User: The target is a glyoxalase from Flavobacteriales.

Target sequence: MDKVRPNLPESLVEGNLKEEELFQNMVLRPVIKMQHDILILRVQSHFLSKKVVFHMLDKKKRINAIESAFQNDNQFKKEIQGMILGQLTKEEFLTYLKSERSINKRIIQMVRNRMLDSILELS

Starting binder: SEQEEEDDAAFAVLLRIAADPEARRRLLAGGPLSESDRARALRALQRAGWRDERAFVERMRRRLRRVRDPDLRRAGIATLDQAYDGLKDF

Here is the predicted structure of the unmutated complex.
């Protein structure tokens, strides 16, 4: 199946958006959604490599495991960021370079939130 | 602060939607927001919460839980949750 970035609802792109907000909505959100299935697999593989039996954890422990990985595991965070950043066009990547630290943090927040919202898929 | 002002504006939007008698009746019955109200709520979420949408929802839920009118409180939380559900797909 070919990867195609999804269309955005008009409410996410309408109005006077700040530059960072526009990049988030026009670039990061579509790319993260496009990468959803392999992000699920990346997180599942991460817990397997840590010998975490994720499906046996209660809901609170599952949430904590996700939050800890996205907060504390620098190698994992860089892998996640690379999966998103590798899908940018040259022009998008040049924009990213202007605000690397901020966008790197935002990517981790957005993917973490997506995994928390999709926690049943991670079992 | 700018975040507090944005949060205040978003909270007002959520309450205005939830206070409308027809929208409130539908929301309390478990029904969906109208498309126009859903778009309004989503725009408010984006404006105030684009830096971290789950954090915004948590802040708004805390404010909504303090609303004394139980029907308005429930309808407001339903409004917030439906806006976030729309965002989760993107």
């Amino acid at each position: 199946m070919d990867k195609v970035r999804p269309n955005l609802p008009e409410s996410l792109v309408e109005g006077n958006l700040k530059e960072e907000e526009l990049f988030q909505n026009m670039v990061l959100r579509p790319v993260i959604k496009m990468q959803h299935d392999i992000l699920i697999l990346r997180v599942q593989s991460h817990f397997l490599s840590k010998k975490v039996v994720f499906h046996m954890l209660d809901k609170k422990k599952r949430i904590n495991a996700i939050e800890s990985a996205f907060q504390n595991d620098n190698q994992f965070k860089k892998e996640i960021q690379g999966m998103i950043l590798g899908q940018l066009t040259k022009e998008e990547f040049l924009t990213y370079l202007k605000s690397e630290r901020s966008i790197n943090k935002r990517i981790i927040q957005m993917v973490r939130n997506r995994m928390l919202d999709s926690i049943l898929e991670l079992s | 602060s700018e975040q507090e002002e944005e949060d205040d504006a978003a909270f007002a939007v959520l309450l205005r939607i939830a206070a409308d008698p027809e929208a409130r009746r539908r929301l309390l019955a478990g029904g969906p927001l109208s498309e126009s109200d859903r778009a309004r709520a989503l725009r408010a979420l984006q404006r105030a919460g684009w830096r971290d949408e789950r954090a915004f929802v948590e802040r708004m839920r805390r404010r909504l839980r303090r609303v004394r009118d139980p029907d308005l409180r429930r309808a407001g939380i339903a409004t917030l949750d439906q806006a976030y559900d729309g965002l989760k797909d993107f």

Advisor: The structures and binding changes discussed here all come from computer prediction, not measurement.

User: What do the binder edits R51H, R54K and F90I do?

Advisor: They give a large predicted loss against the starting design. Originally, R51's backbone hydrogen-bonds to the target's R106, R54 forms a salt bridge with its D117, and F90 rests against its P9 and R29. The mutant cannot be placed reliably on the target, so the cause is unclear. The start remains the incumbent.

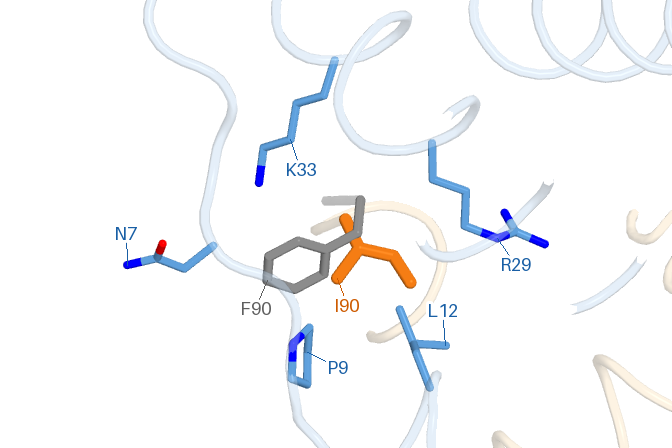
F90I near the target's P9, L12, R29 and K33, with the old side chain gray, the new one orange and target residues blue. These views use one predicted model apiece and draw its polar contacts as dashes; the text goes by what most predictions agree on, which may be fewer bonds.

User: How about R47K, E53P and D89R?

Advisor: Computed binding goes down sharply, and the binding mode becomes uncertain. Proline cannot reproduce E53's salt bridges to the target's R29 and R106, while D89R puts a positive charge near the target's K33. Either could plausibly hurt. R47 only grazes the target's E21 in the incumbent.

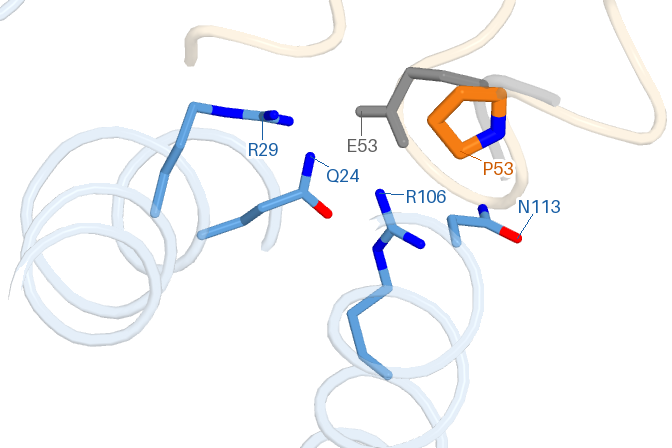
E53P laid onto the earlier design's pose, beside the target's Q24, R29, R106 and N113.

User: And L42F, Y84I and L87I?

Advisor: This mutant underperforms badly in silico. In the incumbent, L42 lies against the target's S11, L87 against its L12 and R29, and Y84 hydrogen-bonds to its D117. Isoleucine lacks that hydroxyl, and the other edits reshape packing side chains, but without a dependable complex these are only possible causes.

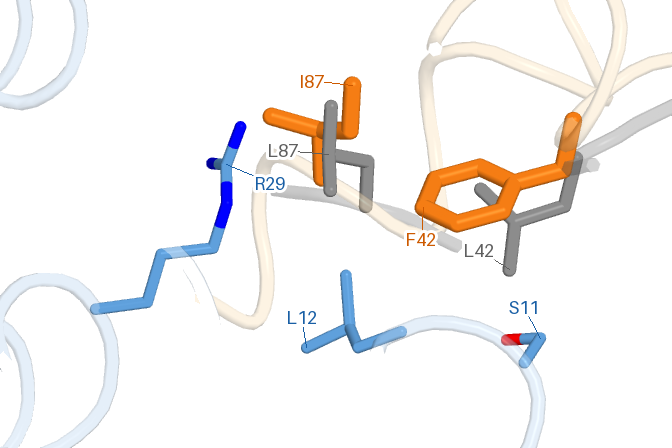
L42F and L87I with the target's S11, L12 and R29.

User: What happens with E2R, L42G and D52E?

Advisor: Predicted affinity decreases steeply, with no trustworthy placement. E2R reverses a charge paired with the target's K18, and L42G removes the side chain touching its S11. D52E keeps the charge, but its extra length may disturb the bonds to the target's R112 and N113.

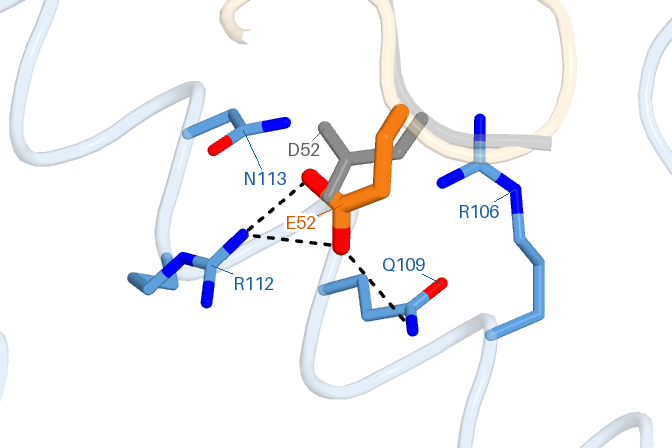
D52E among the target's R106, Q109, R112 and N113.

User: What about Q46E, D52N and E53D?

Advisor: The predicted loss is large, and no clear complex emerges. Q46E adds a charge where the binder hydrogen-bonds to the target's N25. D52N neutralizes the partner of the target's R112, and E53D shortens the reach toward its R29 and R106. These polar contacts may need precise charge and length.

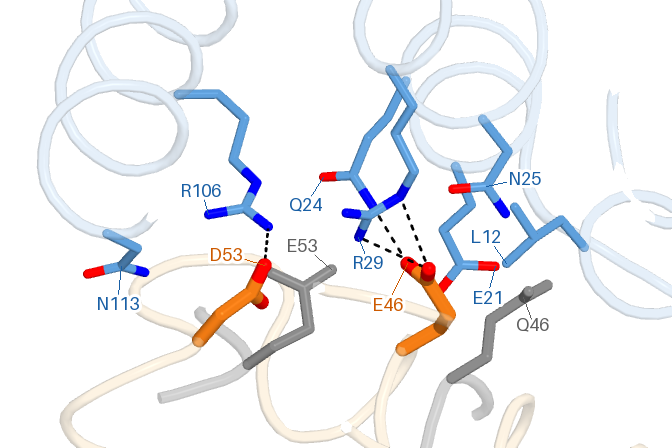
Q46E and E53D with the target's Q24, N25, R29 and R106.

User: How do R51G, G86L and F90Y fare?

Advisor: They bring a large predicted gain, and this mutant becomes the incumbent. Position 86, in helix 5, previously makes no lasting contact, but leucine reaches the target's P9. At the binder's tip, Y90 keeps phenylalanine's contacts with the target's P9 and R29 and adds L8, L12 and K33. In the loop, G51 removes a positive charge near the target's K18.

Fuller nonpolar packing and less repulsion probably outweigh the loss of E2's salt bridge to the target's K18, though no edit can be credited alone.

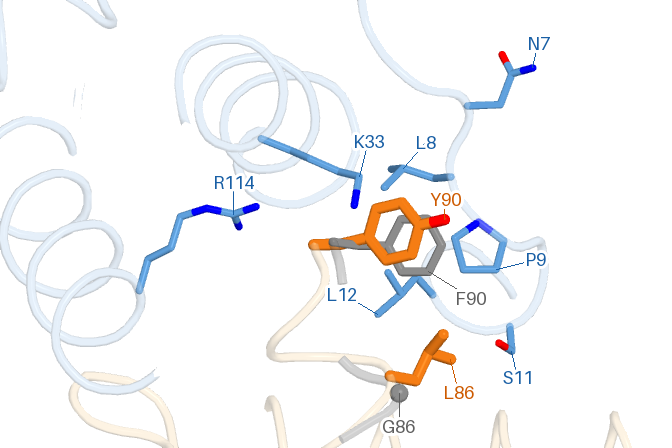
F90Y and G86L around the target's L8, P9, L12 and K33.

User: What do R38Y, R43K and D89L do?

Advisor: Computed binding falls a long way, and the mutant has no reliable position. In the incumbent, R38 touches the target's S11, R43 its L17, and D89 forms a salt bridge with its K33. Leucine cannot make that bridge, and a tyrosine ring may fit poorly at 38.

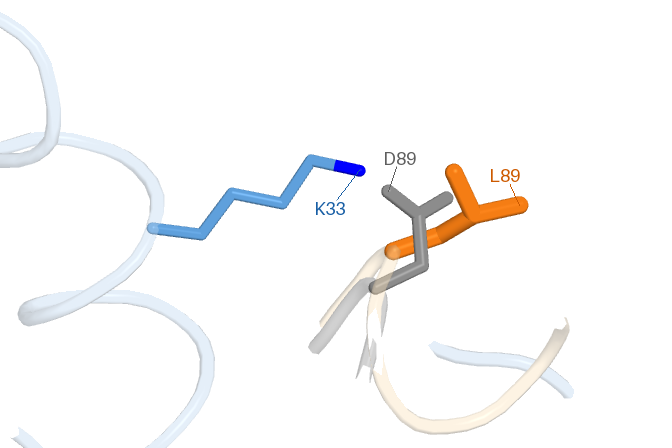
D89L beside the target's K33.

User: And R38L with R43K?

Advisor: Predicted affinity increases, so both edits enter the incumbent. In helix 3, L38 keeps the contact with the target's S11 using a compact, uncharged side chain. K43 gives up arginine's packing on the target's L17 and just brushes N16, while binder L86 now also reaches the target's L12. That added packing may help. Since R43K is tolerated here, the previous loss more likely involves R38Y or D89L.

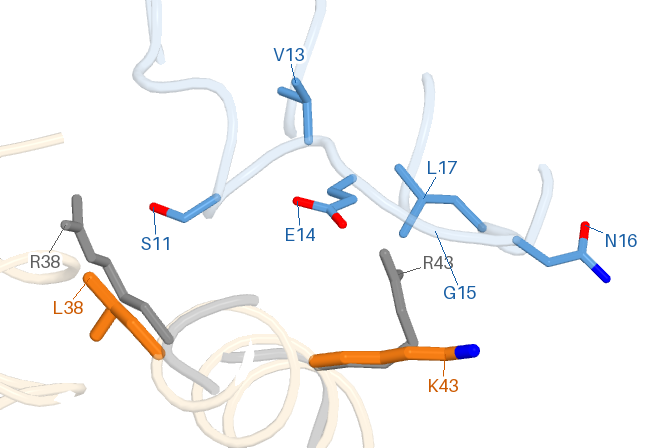
R43K and R38L along the target's S11, E14, N16 and L17.

User: What about D52E, E53Q and R54K?

Advisor: There is a large predicted loss, with no convincing complex. The incumbent's D52, E53 and R54 pair with the target's R112, R106 and D117, respectively. The edits lengthen the first, neutralize the second and remove the third's broad guanidinium group, so similar residues may be poor substitutes in this charged run.

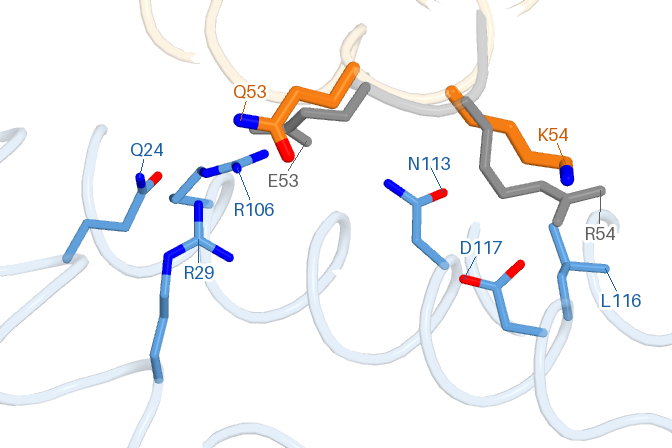
R54K and E53Q facing the target's R29, R106, N113 and D117.

User: How does the mutant with L38I, G51S and Y90F compare?

Advisor: It underperforms by a wide margin in silico. I38 loses hold of the target's S11, as does binder A39, and binder R47 loses its hydrogen bond to the target's N16 backbone. S51 stays peripheral, like glycine. F90 lacks the hydroxyl but keeps tyrosine's packing and adds the target's P6 and R29. The contacts point toward a loosened helix 3, without isolating an edit.

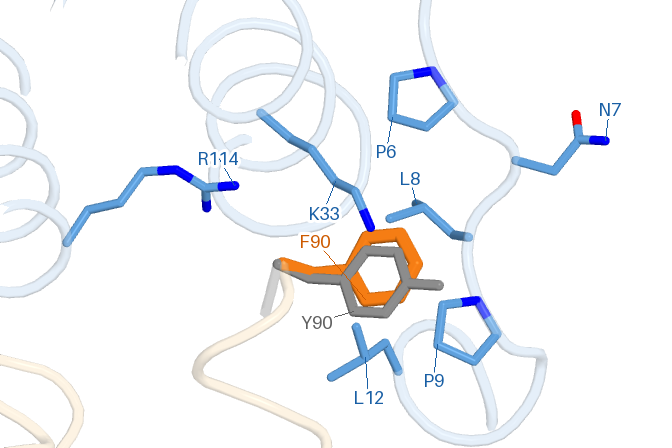
Y90F with the target's P6, L8, P9, L12 and K33.

User: What happens with A39S, R47K and G51L?

Advisor: Computed binding goes down substantially. The incumbent's R47 hydrogen-bonds to the target's N16 backbone, lies along K18 and forms a salt bridge with E21, whereas K47 holds none of these. S39 trades packing on the target's S11 and E14 for a hydrogen bond to E14, and L51's backbone bonds to the target's R106. These new bonds apparently do not compensate.

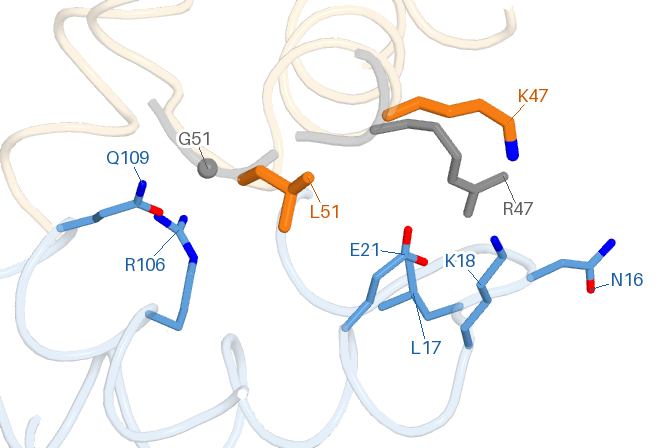
R47K and G51L with the target's N16, K18, E21 and R106.

User: And R47K with R54L?

Advisor: Predicted affinity again decreases sharply. K47 once more has no stable partner, which suggests that this site needs arginine's reach and hydrogen-bonding geometry as well as its charge. L54 preserves the packing on the target's N113 and L116 but drops the salt bridge to D117, so both edits may contribute.

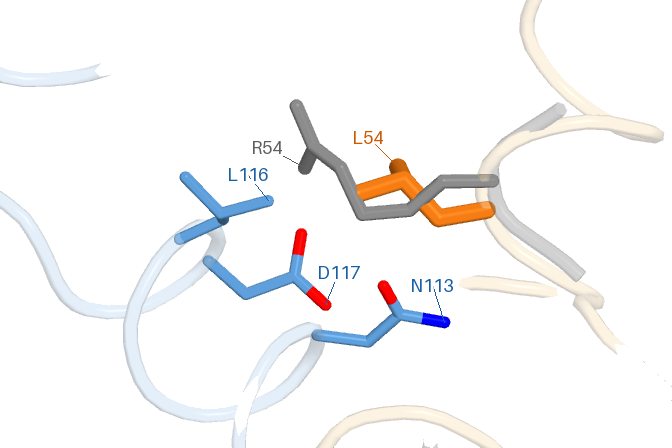
R54L against the target's N113, L116 and D117.

User: What do K43R, L86F and K88T do?

Advisor: They produce a large predicted loss. T88 hardly reaches the target's D117, against which K88 rests. Yet R43 gains a hydrogen bond to the target's E14 backbone, and F86 adds the target's S11 to leucine's contacts with P9 and L12. Shortening residue 88 or crowding at 86 might matter, but the contacts do not explain so large a drop.

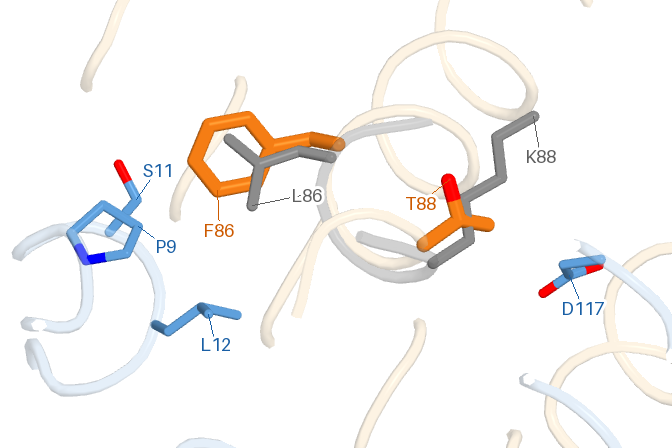
L86F and K88T with the target's P9, S11, L12 and D117.

User: How about A39T, R47Y and R54Q?

Advisor: The mutant underperforms heavily in silico, and its placement is uncertain. Neutral replacements for R47 and R54 cannot form their salt bridges to the target's E21 and D117, a plausible cause. T39 also adds a branch beside the target's S11 and E14, with unknown effect.

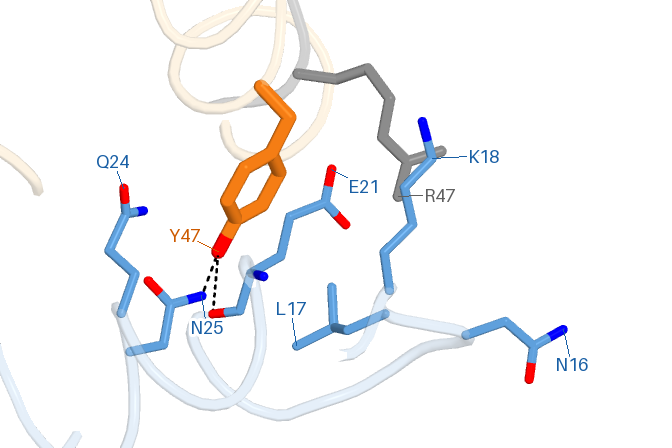
R47Y near the target's N16, K18 and E21.

User: What about R16G, L45M and W50K?

Advisor: Computed binding goes up, making this the new incumbent. Binder positions 16 and 45 have no persistent target contact before or after. In the loop, W50 packs against the target's E20, E21, Q24 and R106, whereas K50 only skims Q24, R106 and Q109.

Meanwhile, binder K43 gains a hydrogen bond to the target's N16 backbone, R47 packs against its E21, and D52 against its Q109, although E53 loses its bridge to the target's R106. Removing the bulky ring may let neighbours settle, but indirect effects of the other edits remain possible.

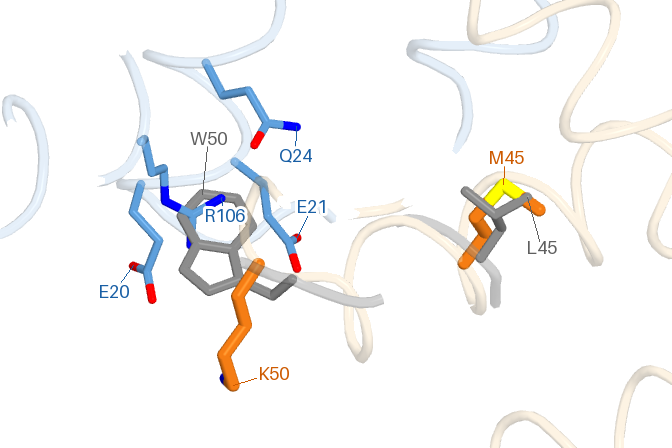
W50K and L45M with the target's E20, E21, Q24 and R106.

User: And A39I with K50T?

Advisor: The result is a large predicted loss. I39 touches the target's S11 and E14 as alanine does, and T50 remains marginal. However, binder K43 and R47 both lose their hydrogen bonds to the target's N16 backbone, and Q46 loses its bond to the target's Q24. The larger isoleucine may nudge helix 3 away, though K50T could contribute.

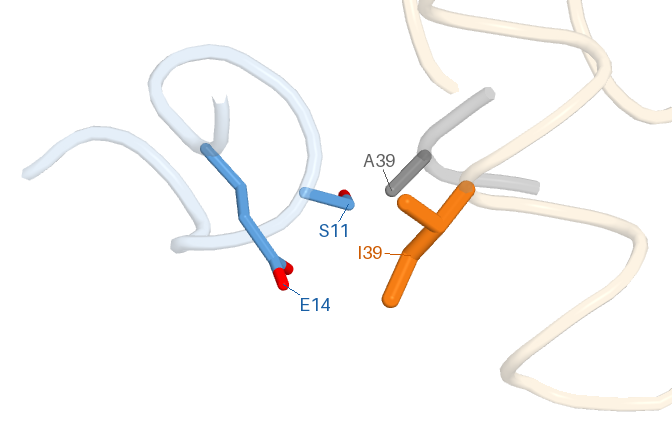
A39I beside the target's S11 and E14.

User: What happens with E6R, A39V and K50E?

Advisor: Computed binding is essentially unchanged, and the incumbent stays. R6 forfeits E6's salt bridge to the target's K18, and binder K43 loses its bond to the target's N16. V39 keeps alanine's contacts, while E50 is as peripheral as lysine. Unless effects cancel, the bridge is dispensable, valine fits at 39, and the charge at 50 matters little.

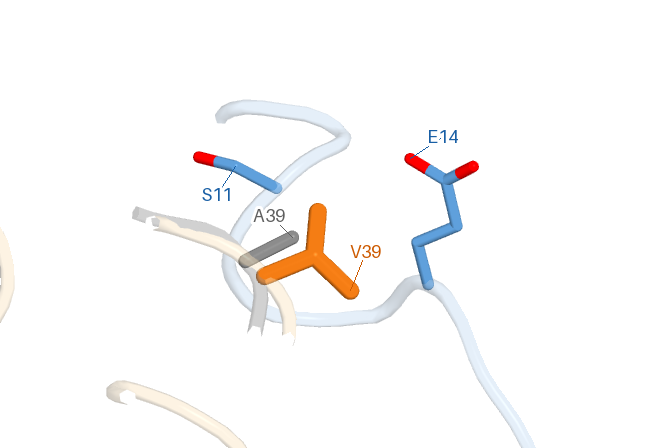
A39V beside the target's S11 and E14.

User: Which design is best overall?

Advisor: The one carrying R16G, R38L, R43K, L45M, W50K, R51G, G86L and F90Y. It shows a large predicted gain over the start and a confidently modelled interface.

Its sequence: SEQEEEDDAAFAVLLGIAADPEARRRLLAGGPLSESDLARALKAMQRAGKGDERAFVERMRRRLRRVRDPDLRRAGIATLDQAYDLLKDY

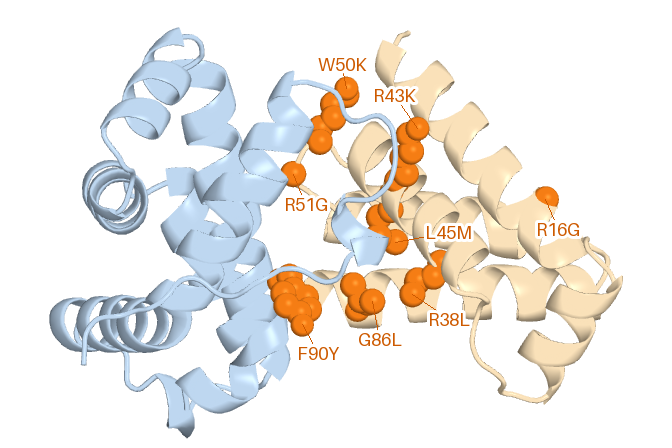
The whole final complex, with the target pale blue, the binder pale orange and side chains that differ from the start as orange spheres.

User: What does this target want from a binder?

Advisor: The predictions favor nonpolar cover over the target's P9, S11 and L12, supplied by leucines at binder positions 38, 42, 86 and 87 and tyrosine at 90, with a small residue such as alanine or valine at 39.

Around that patch, they favor well-matched polar side chains. Binder Q46 hydrogen-bonds to the target's Q24, N25 and R29, and R47 engages its N16 backbone and E21, with K43 also reaching N16. The binder's D52, E53 and R54 pair with the target's R112, R29 and D117. Binder Y84 and K88 also meet D117, and D89 sits by the target's K33. In the loop, glycine suits 51, and 50 needs no aromatic ring.

The changes to avoid are replacing R47 or R54, even with lysine, and altering the length or charge of D52 and E53. Isoleucine at 38 or 39 and phenylalanine at 86 are also suspect. Because every mutant combines edits, these preferences are inferences, strongest where similar changes repeatedly accompany a predicted loss.